# Side-chain swaps in an antibody against a bacterial VOC family protein

The target was a bacterial protein of the vicinal oxygen chelate (VOC) family, or possibly one domain of it. The binding site combined strands and loops, with aromatic, polar and charged side chains.

Target sequence: MACDRIDHIAIPVSDVAQAVSWYRQQFRCAVTYEDATWAMLEFANLRLAFVLPEQHPPHIAFRHPQAATFGPLKTHRDGTRSCYTSDIAGNVIEMLQDEPVN

The binder was an antibody Fv, made of heavy and light variable domains.

Starting design: VH: QVQLVQSGAEVRKPGASVTVSCKTSGYTFTKYYIVWVRQAPGQGLEWMGVINPKKGETYFAQKFKGRVTLTRDTSTSTVFMELSSLRSDDTAIYYCARTLQGPDSPSDILIFEFWGQGTLVTVSS VL: DIVMTQSPLSLPVTPGEAASISCRSSQSLESIEVRNALDWYLQKPGQSPQLLIYLASRRATGVPHRFSGSGSGTEFTLKISRVEAEDVGVYYCMQSLDDPTFGQGTKVEIK

Here is the predicted structure of the unmutated complex.
Amino acid sequence: MACDRIDHIAIPVSDVAQAVSWYRQQFRCAVTYEDATWAMLEFANLRLAFVLPEQHPPHIAFRHPQAATFGPLKTHRDGTRSCYTSDIAGNVIEMLQDEPVN
Amino acid sequence: QVQLVQSGAEVRKPGASVTVSCKTSGYTFTKYYIVWVRQAPGQGLEWMGVINPKKGETYFAQKFKGRVTLTRDTSTSTVFMELSSLRSDDTAIYYCARTLQGPDSPSDILIFEFWGQGTLVTVSS
Amino acid sequence: DIVMTQSPLSLPVTPGEAASISCRSSQSLESIEVRNALDWYLQKPGQSPQLLIYLASRRATGVPHRFSGSGSGTEFTLKISRVEAEDVGVYYCMQSLDDPTFGQGTKVEIK
Repeated sequence: MACDRIDHIAIPVSDVAQAVSWYRQQFRCAVTYEDATWAMLEFANLRLAFVLPEQHPPHIAFRHPQAATFGPLKTHRDGTRSCYTSDIAGNVIEMLQDEPVN
Repeated sequence: QVQLVQSGAEVRKPGASVTVSCKTSGYTFTKYYIVWVRQAPGQGLEWMGVINPKKGETYFAQKFKGRVTLTRDTSTSTVFMELSSLRSDDTAIYYCARTLQGPDSPSDILIFEFWGQGTLVTVSS
Repeated sequence: DIVMTQSPLSLPVTPGEAASISCRSSQSLESIEVRNALDWYLQKPGQSPQLLIYLASRRATGVPHRFSGSGSGTEFTLKISRVEAEDVGVYYCMQSLDDPTFGQGTKVEIK
């Protein structure tokens, strides 16, 4: 059975650079993106993102072949297409249109 | 140290075009957006548009669509703003600014972290 | 476009006093995907604008702790706990939930 994919988990931090430094000291992972408000770390099995909760909610991002069924897709400045919604329990989730890497 | 250094003051007649350059240094040019903001004499700030310096993609405020062009030269880390069909009410100081986030961020918020020194463009008949 | 309305537009202050500037947006600056898309800039006399506060409450690098920002939704406030002479200039709020727009500015002067 082929399961669907979780694209990333975004957890809240108060200081992105500090969090990146701490995780890089504890774990072998690659930093694929970092600025003052956002970071993405590549692990063997998952991508872990850091957000400032003042900018962006903590969330889990799923890849979905029919992401548009959850709401209108927004094309982000990085070229990805997704929408944000809440699950039945009120957790914020991102539905990424399942597209090949550019 | 991040710096944005703009070209010097310009004087033009109505109907002409002007180009202002914004040379960046102290960071990786392609990692962050460059925006343009203007300020007419004694007035507030008005955003004009944004360029993705990595891909060259642009997006403009509706007011300026058709009159403003943003380009970049990655070999010199420079952005160029051209405003055409100039009118007297285009007299302003034009600023470039670098954002805190860049094109590889999933965030669409724009925060103008570093600013150029400004370029006075005077349009008079 | 989202309209940003600042008050007061002119704010004469005595050094050492607190100052407060409000900024109101024509619609909420919060969505399911975006929080607090509100920043504050200071333009000192004869200078370019400089970033003071971003994401409503975070101080930019090198900004003194006497500056603080708060608010959410449609109502935002910049406070200066003890105004110093170097704080004179025009303060602008800006939203970037949509195409960026600035408030009209609040001119802070020493009286």

Numbering runs sequentially along each chain and follows no antibody convention. Binder residues are labelled heavy or light. All structures and binding effects were computed, not measured, and may be mistaken.

In the starting model, the heavy chain's third binding loop, CDR-H3, lay against target Tyr33, Trp38, Gln55 and Arg77. The light chain's CDR-L1 and CDR-L2 met the target loop from Leu52 to Pro57. Each mutant was built on the best design so far.

## Light Arg35Met

Light Arg35Met was predicted to be equivalent to the starting design. The arginine, in CDR-L1, had rested against target Gln55 and Pro57 and made a backbone-to-backbone hydrogen bond with Gln55. Methionine kept that bond and lay along the target from Glu54 to Pro57. A backbone bond needs no particular side chain, so a long, neutral one apparently served as well as a charged one. The swap was not kept.

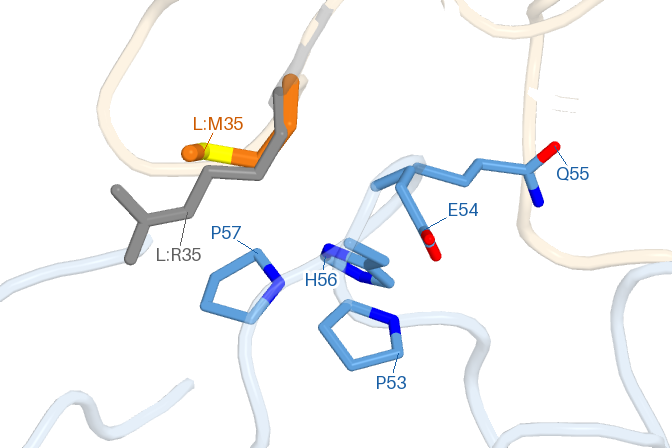
Light Arg35Met beside target Pro53 to Pro57, with the old side chain gray, the new one orange and target residues blue. The close-ups each come from a single predicted structure, whose polar contacts are dashed; only those that persist from model to model count as bonds in the text.

## Heavy Asp104Gly

For heavy Asp104Gly, binding was expected to be stronger than the starting design's. The aspartate, in CDR-H3, had leaned on target Tyr33, whereas glycine only grazed Tyr33 and Asp78. Nearby, the heavy Gly102 backbone gained hydrogen bonds to target Tyr33 and Asp35, and heavy Lys31 gained one to the target Glu34 backbone. Heavy Asp108 lost its bond to the target Arg77 backbone.

Glycine may have let the loop settle more comfortably, and it removed a negative charge from an acidic neighbourhood. This mutant became the best design so far.

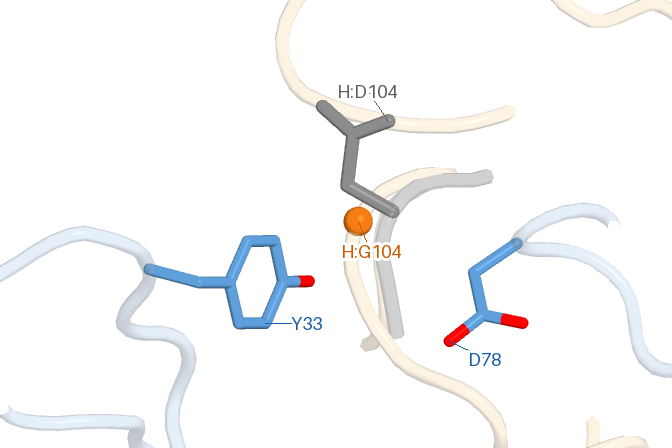
Heavy Asp104Gly with target Tyr33 and Asp78.

## Heavy Lys55Arg

The heavy Lys55Arg complex was modelled as binding about as tightly as the best design so far. Neither residue at this CDR-H2 position made lasting contact with the target, although heavy Gln101 newly touched target Asp35. Exchanging one positive side chain for another outside the interface presumably changed little, and lysine stayed.

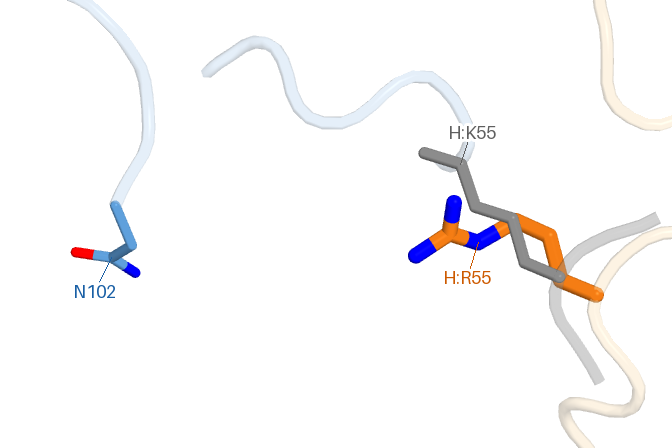
Heavy Lys55Arg with target Asn102.

## Heavy Pro103Lys

Against the best design so far, heavy Pro103Lys likely lost on predicted binding. The CDR-H3 proline had only brushed target Arg77 and Asp78, and lysine made similarly faint contact with Tyr33 and Asp78, forming no salt bridge. Heavy Asp108 regained its bond to the target Arg77 backbone, but heavy Ser105 lost contact with target Tyr33, and light Arg58 lay less closely against target Glu54. Proline restricts the backbone, so it may have helped by shaping the loop. It was retained.

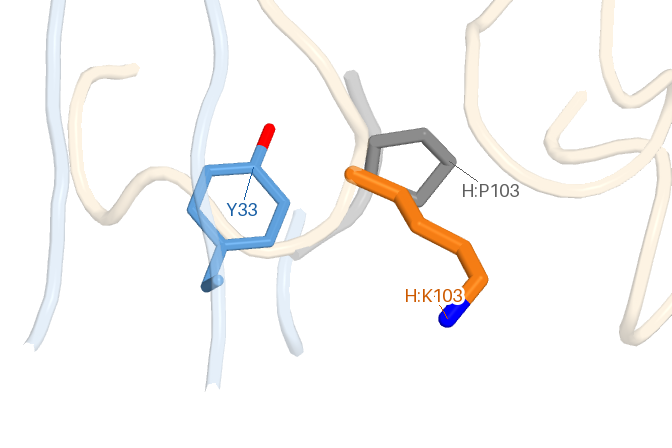
Heavy Pro103Lys with target Tyr33.

## Heavy Ser105His and Pro106Arg

With heavy Ser105His and Pro106Arg, predicted binding came out about equal to the best design so far. In CDR-H3, histidine kept the serine's contacts with target Tyr33 and Trp38 and added hydrogen bonds to Thr37 and Gln55. Arginine stayed against target Trp38 and gave up the proline's contacts with His76, but formed salt bridges with Asp78 and Glu94 and a hydrogen bond to Thr80.

Elsewhere, some contacts formed, while heavy Lys31, Gln101 and Gly102 each lost a hydrogen bond. Gains and losses may have cancelled, and the pair was not adopted.

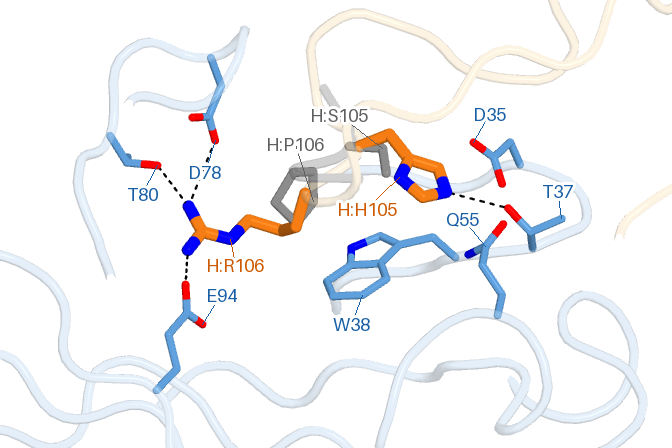
Heavy Ser105His and Pro106Arg with target Asp35, Thr37, Trp38, Gln55, Asp78, Thr80 and Glu94.

## Heavy Ser107His and Asp108Thr

Computationally, the mutant carrying heavy Ser107His and Asp108Thr bound comparably to the best design so far. Both CDR-H3 positions kept their backbone hydrogen bonds to target Arg77. Histidine added contact with target Trp38, Gln55 and His56, while threonine, being neutral, lost the aspartate's salt bridge to target Lys74. The added surface might have compensated for the lost charge pair, but the effects could not be separated. Neither swap was kept.

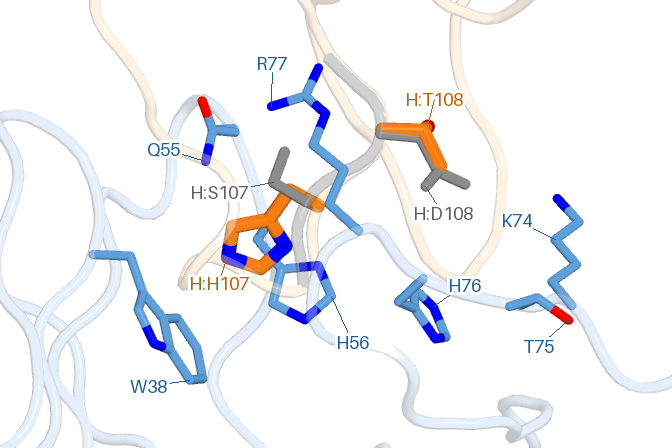
Heavy Ser107His and Asp108Thr with target Trp38, Gln55, His56 and Lys74 to Arg77.

## Light Arg58Phe

Light Arg58Phe was predicted to be worse than the best design so far. This CDR-L2 arginine had lain against target Leu52 and Glu54, formed a salt bridge with Glu54 and donated a hydrogen bond to the Ser14 backbone. Phenylalanine kept only the Leu52 contact, and several heavy-chain contacts shifted. An aromatic ring can cover a leucine but supplies neither the charge nor the hydrogen-bond donors of arginine, which probably explained the loss. Arginine stayed.

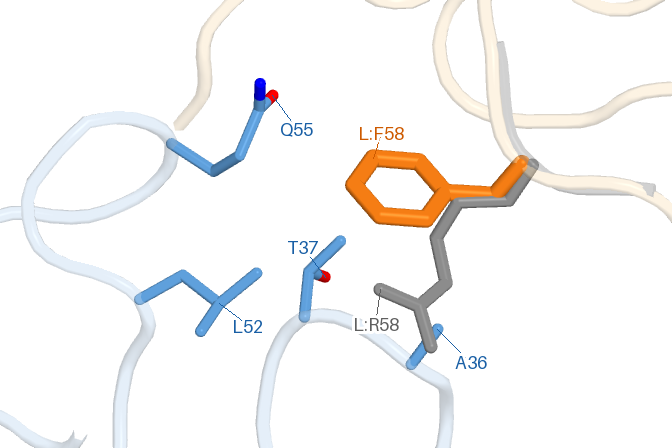
Light Arg58Phe, with the old binder laid onto the new pose, beside target Ala36, Thr37, Leu52 and Gln55.

## Heavy Gly104Phe and light Glu33Ala

For heavy Gly104Phe with light Glu33Ala, binding was expected to be weaker than for the best design so far. Phenylalanine rested on target Tyr33, which glycine had hardly reached. In CDR-L1, alanine kept the glutamate's backbone bond to target His56 and its contact with Tyr84, but lost the salt bridge to Lys74. Heavy Pro106 also lost its backbone bond to target His76. Bulk in the heavy loop, the missing light-chain charge, or both could have been responsible. The pair was dropped.

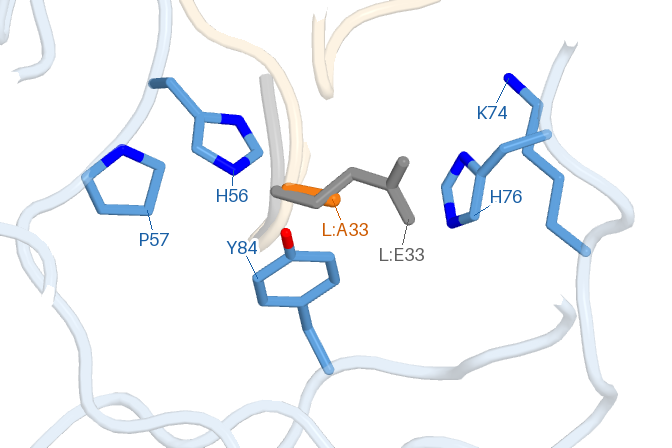
Light Glu33Ala with target His56, Pro57, Lys74, His76 and Tyr84.

## Heavy Ser105Asn and Pro106Arg

The complex with heavy Ser105Asn and Pro106Arg was predicted to bind more tightly than the best design so far. Asparagine kept the serine's contacts with target Tyr33 and Trp38 and added hydrogen bonds to Asp35 and Thr37. Arginine again reached target Asp78, Glu94 and Thr80, this time preserving the backbone bond to His76. Heavy Ser107 and Asp108 gained hydrogen bonds to target Gln55 and His76, respectively.

This mutant differed from the earlier histidine and arginine pair only at heavy position 105, so asparagine was favored over histidine in that setting. Its compact amide may have fitted with less disturbance to the loop. Arginine was never tested alone. Both swaps were carried forward.

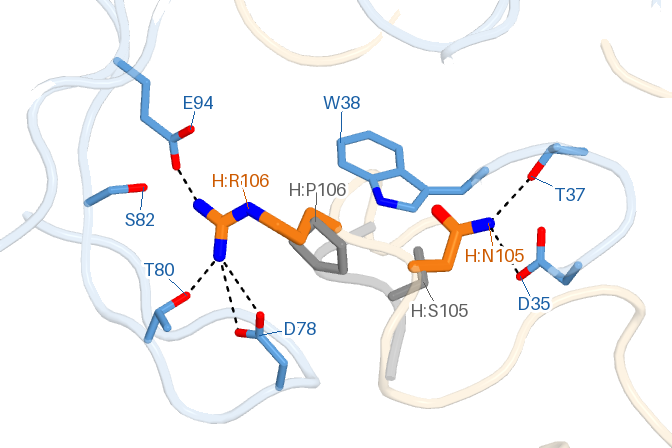
Heavy Ser105Asn and Pro106Arg with target Asp35, Thr37, Trp38, Asp78, Thr80, Ser82 and Glu94.

## Heavy Gly104Thr and Ser107Arg

Against the best design so far, heavy Gly104Thr with Ser107Arg was predicted to lose on binding. Threonine made firmer contact with target Tyr33 than glycine had. Arginine stayed against target Gln55 and His56, reached Trp38, and traded the serine's hydrogen bond to Gln55 for one to Tyr84. Heavy Asn105 lay less closely against target Asp35. Two larger side chains may have crowded the loop, though neither could be blamed individually. Both were discarded.

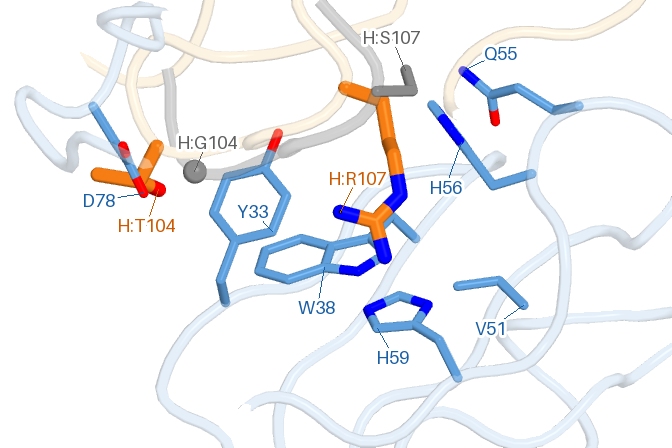
Heavy Gly104Thr and Ser107Arg with target Tyr33, Trp38, Val51, Gln55, His56, His59 and Asp78.

## Heavy Ile109Thr and light Ala56Val

With heavy Ile109Thr and light Ala56Val, computed binding came out stronger than for the best design so far. The CDR-H3 isoleucine had simply leaned on target Gln55, whereas threonine formed a hydrogen bond with it. Neither alanine nor valine at the CDR-L2 position made sustained target contact. Heavy Gly102 lost its bond to target Asp35, and light Leu55 its contact with target Glu54.

A hydroxyl suits a glutamine's polar amide, making threonine a plausible contributor, but an indirect effect of valine could not be excluded. Both swaps were kept.

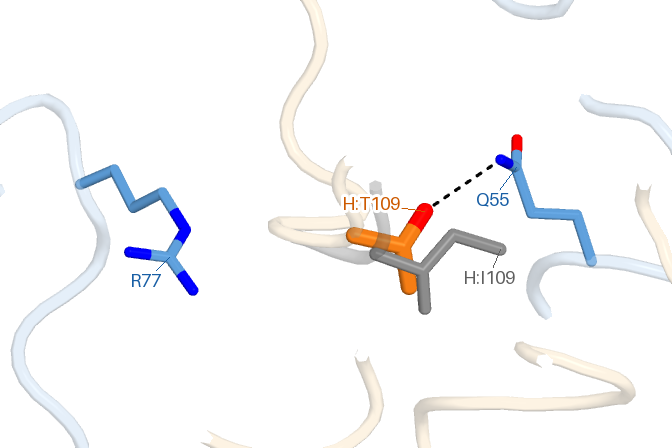
Heavy Ile109Thr with target Gln55 and Arg77.

## Heavy Asp108Pro and light Arg58Val

Computationally, the mutant with heavy Asp108Pro and light Arg58Val bound less favorably than the best design so far. The aspartate had formed a salt bridge with target Lys74 and hydrogen bonds with His76 and Arg77. Proline kept only a backbone bond to Arg77. Valine scarcely reached target Glu54 and lost the arginine's links to Ser14 and Leu52. New backbone bonds from CDR-H3 to target Arg77 apparently did not make up for removing charged contacts from both chains. The pair was set aside.

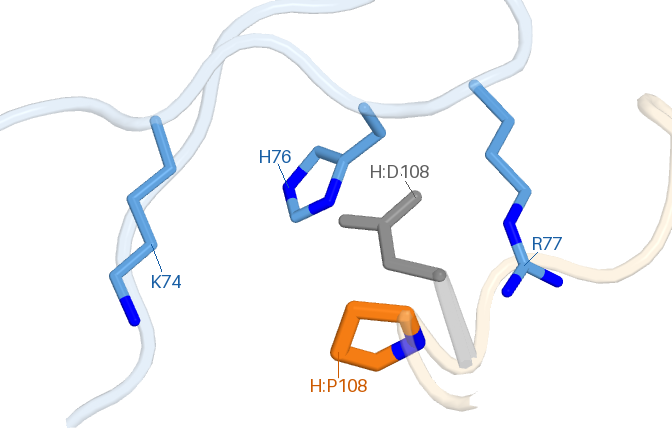
Heavy Asp108Pro with target Lys74, His76 and Arg77.

## Heavy Asn105Ser and Arg106Pro

Heavy Asn105Ser with Arg106Pro, which restored the starting residues, was predicted to be worse than the best design so far. Serine touched only target Tyr33, losing the asparagine's bonds to Asp35 and Thr37. Proline lay against target Trp38 and made a backbone bond to His76, but could not replace the arginine's links to Asp78, Glu94 and Thr80. Heavy Thr109 also lost its bond to target Gln55. The reversal supported the value of asparagine and arginine as a pair, and they stayed.

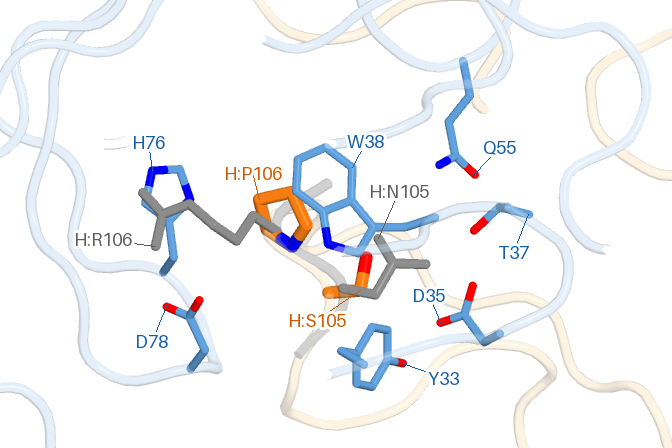
Heavy Asn105Ser and Arg106Pro with target Tyr33, Asp35, Thr37, Trp38, Gln55, His76 and Asp78.

## Heavy Lys31Arg and light Asn36Gln

For heavy Lys31Arg with light Asn36Gln, binding was expected to be weaker than for the best design so far. The CDR-H1 lysine had hydrogen-bonded to the target Glu34 backbone, and the CDR-L1 asparagine to the target Glu54 backbone. Arginine made no persistent contact, and glutamine merely rested against Glu54. Both swaps were conservative, but hydrogen bonds depend on reach and angle, which longer side chains may have spoiled. Neither was kept.

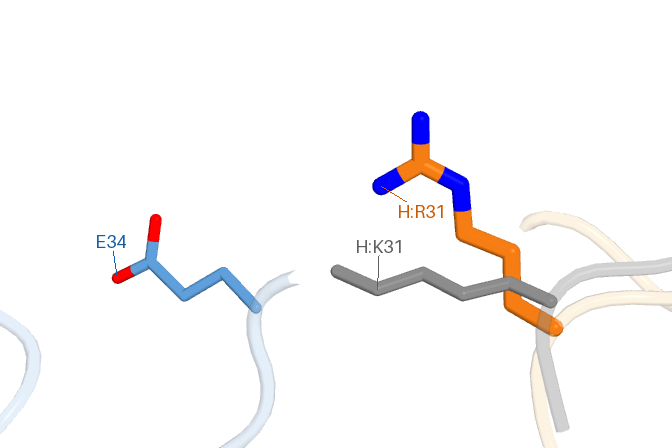
Heavy Lys31Arg with target Glu34.

## Heavy Ile111Thr

The heavy Ile111Thr complex was modelled as binding more tightly than the best design so far. The CDR-H3 isoleucine had only skimmed target Gln55, and threonine had no regular target contact. Heavy Gly104 lost a backbone bond to target Trp38, and light Arg35 lost contact with target Pro57. These contacts did not explain the improvement. The swap was carried forward.

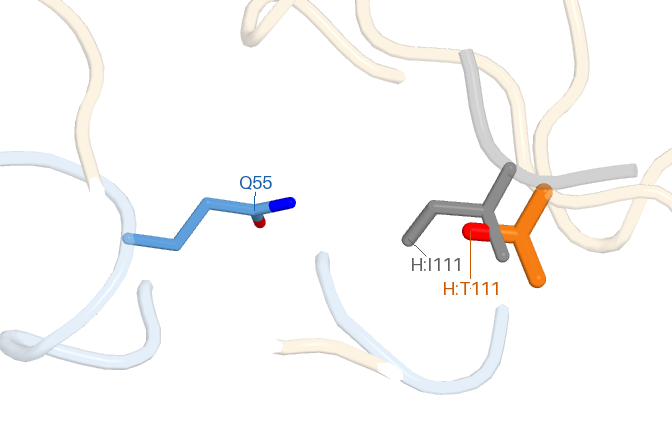
Heavy Ile111Thr with target Gln55.

## The final design

The best design overall carried heavy Asp104Gly, Ser105Asn, Pro106Arg, Ile109Thr and Ile111Thr, together with light Ala56Val. It was predicted to bind far better than the starting design, and its interface was modelled with confidence.

Final design: VH: QVQLVQSGAEVRKPGASVTVSCKTSGYTFTKYYIVWVRQAPGQGLEWMGVINPKKGETYFAQKFKGRVTLTRDTSTSTVFMELSSLRSDDTAIYYCARTLQGPGNRSDTLTFEFWGQGTLVTVSS VL: DIVMTQSPLSLPVTPGEAASISCRSSQSLESIEVRNALDWYLQKPGQSPQLLIYLVSRRATGVPHRFSGSGSGTEFTLKISRVEAEDVGVYYCMQSLDDPTFGQGTKVEIK

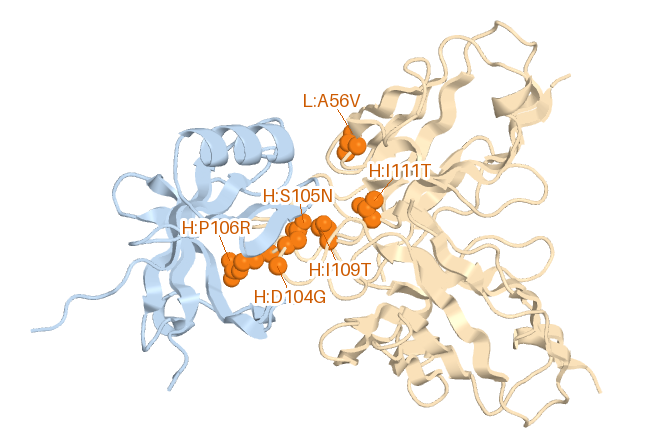
The whole final complex, with the target pale blue, the binder pale orange and side chains that differ from the start shown as orange spheres.

## What this target wants from a binder

The predictions favored a CDR-H3 with well-placed polar side chains. At its centre, heavy Asn105 bonded to target Asp35 and Thr37, while heavy Arg106 lay against target Trp38 and reached the acidic Asp78 and Glu94. Glycine was preferred to aspartate at heavy 104, and proline to lysine at heavy 103. Threonine was favored at heavy 109, facing target Gln55, though only tested alongside light Val56. It was also favored at heavy 111, for unclear reasons.

Around that centre, the models favored keeping light Arg58 against target Glu54, and heavy Lys31 and light Asn36 within reach of the target backbone. Heavy Asp108 and light Glu33 both paired with target Lys74, although neither was tested alone and one mutant lost the aspartate without a net predicted cost. Light 35 tolerated methionine, and heavy 55 tolerated arginine.

The predictions argued against hydrophobic replacements for light Arg58. Less certainly, because the swaps came in pairs, they argued against bulk at heavy 104 and longer side chains at heavy 31 and light 36.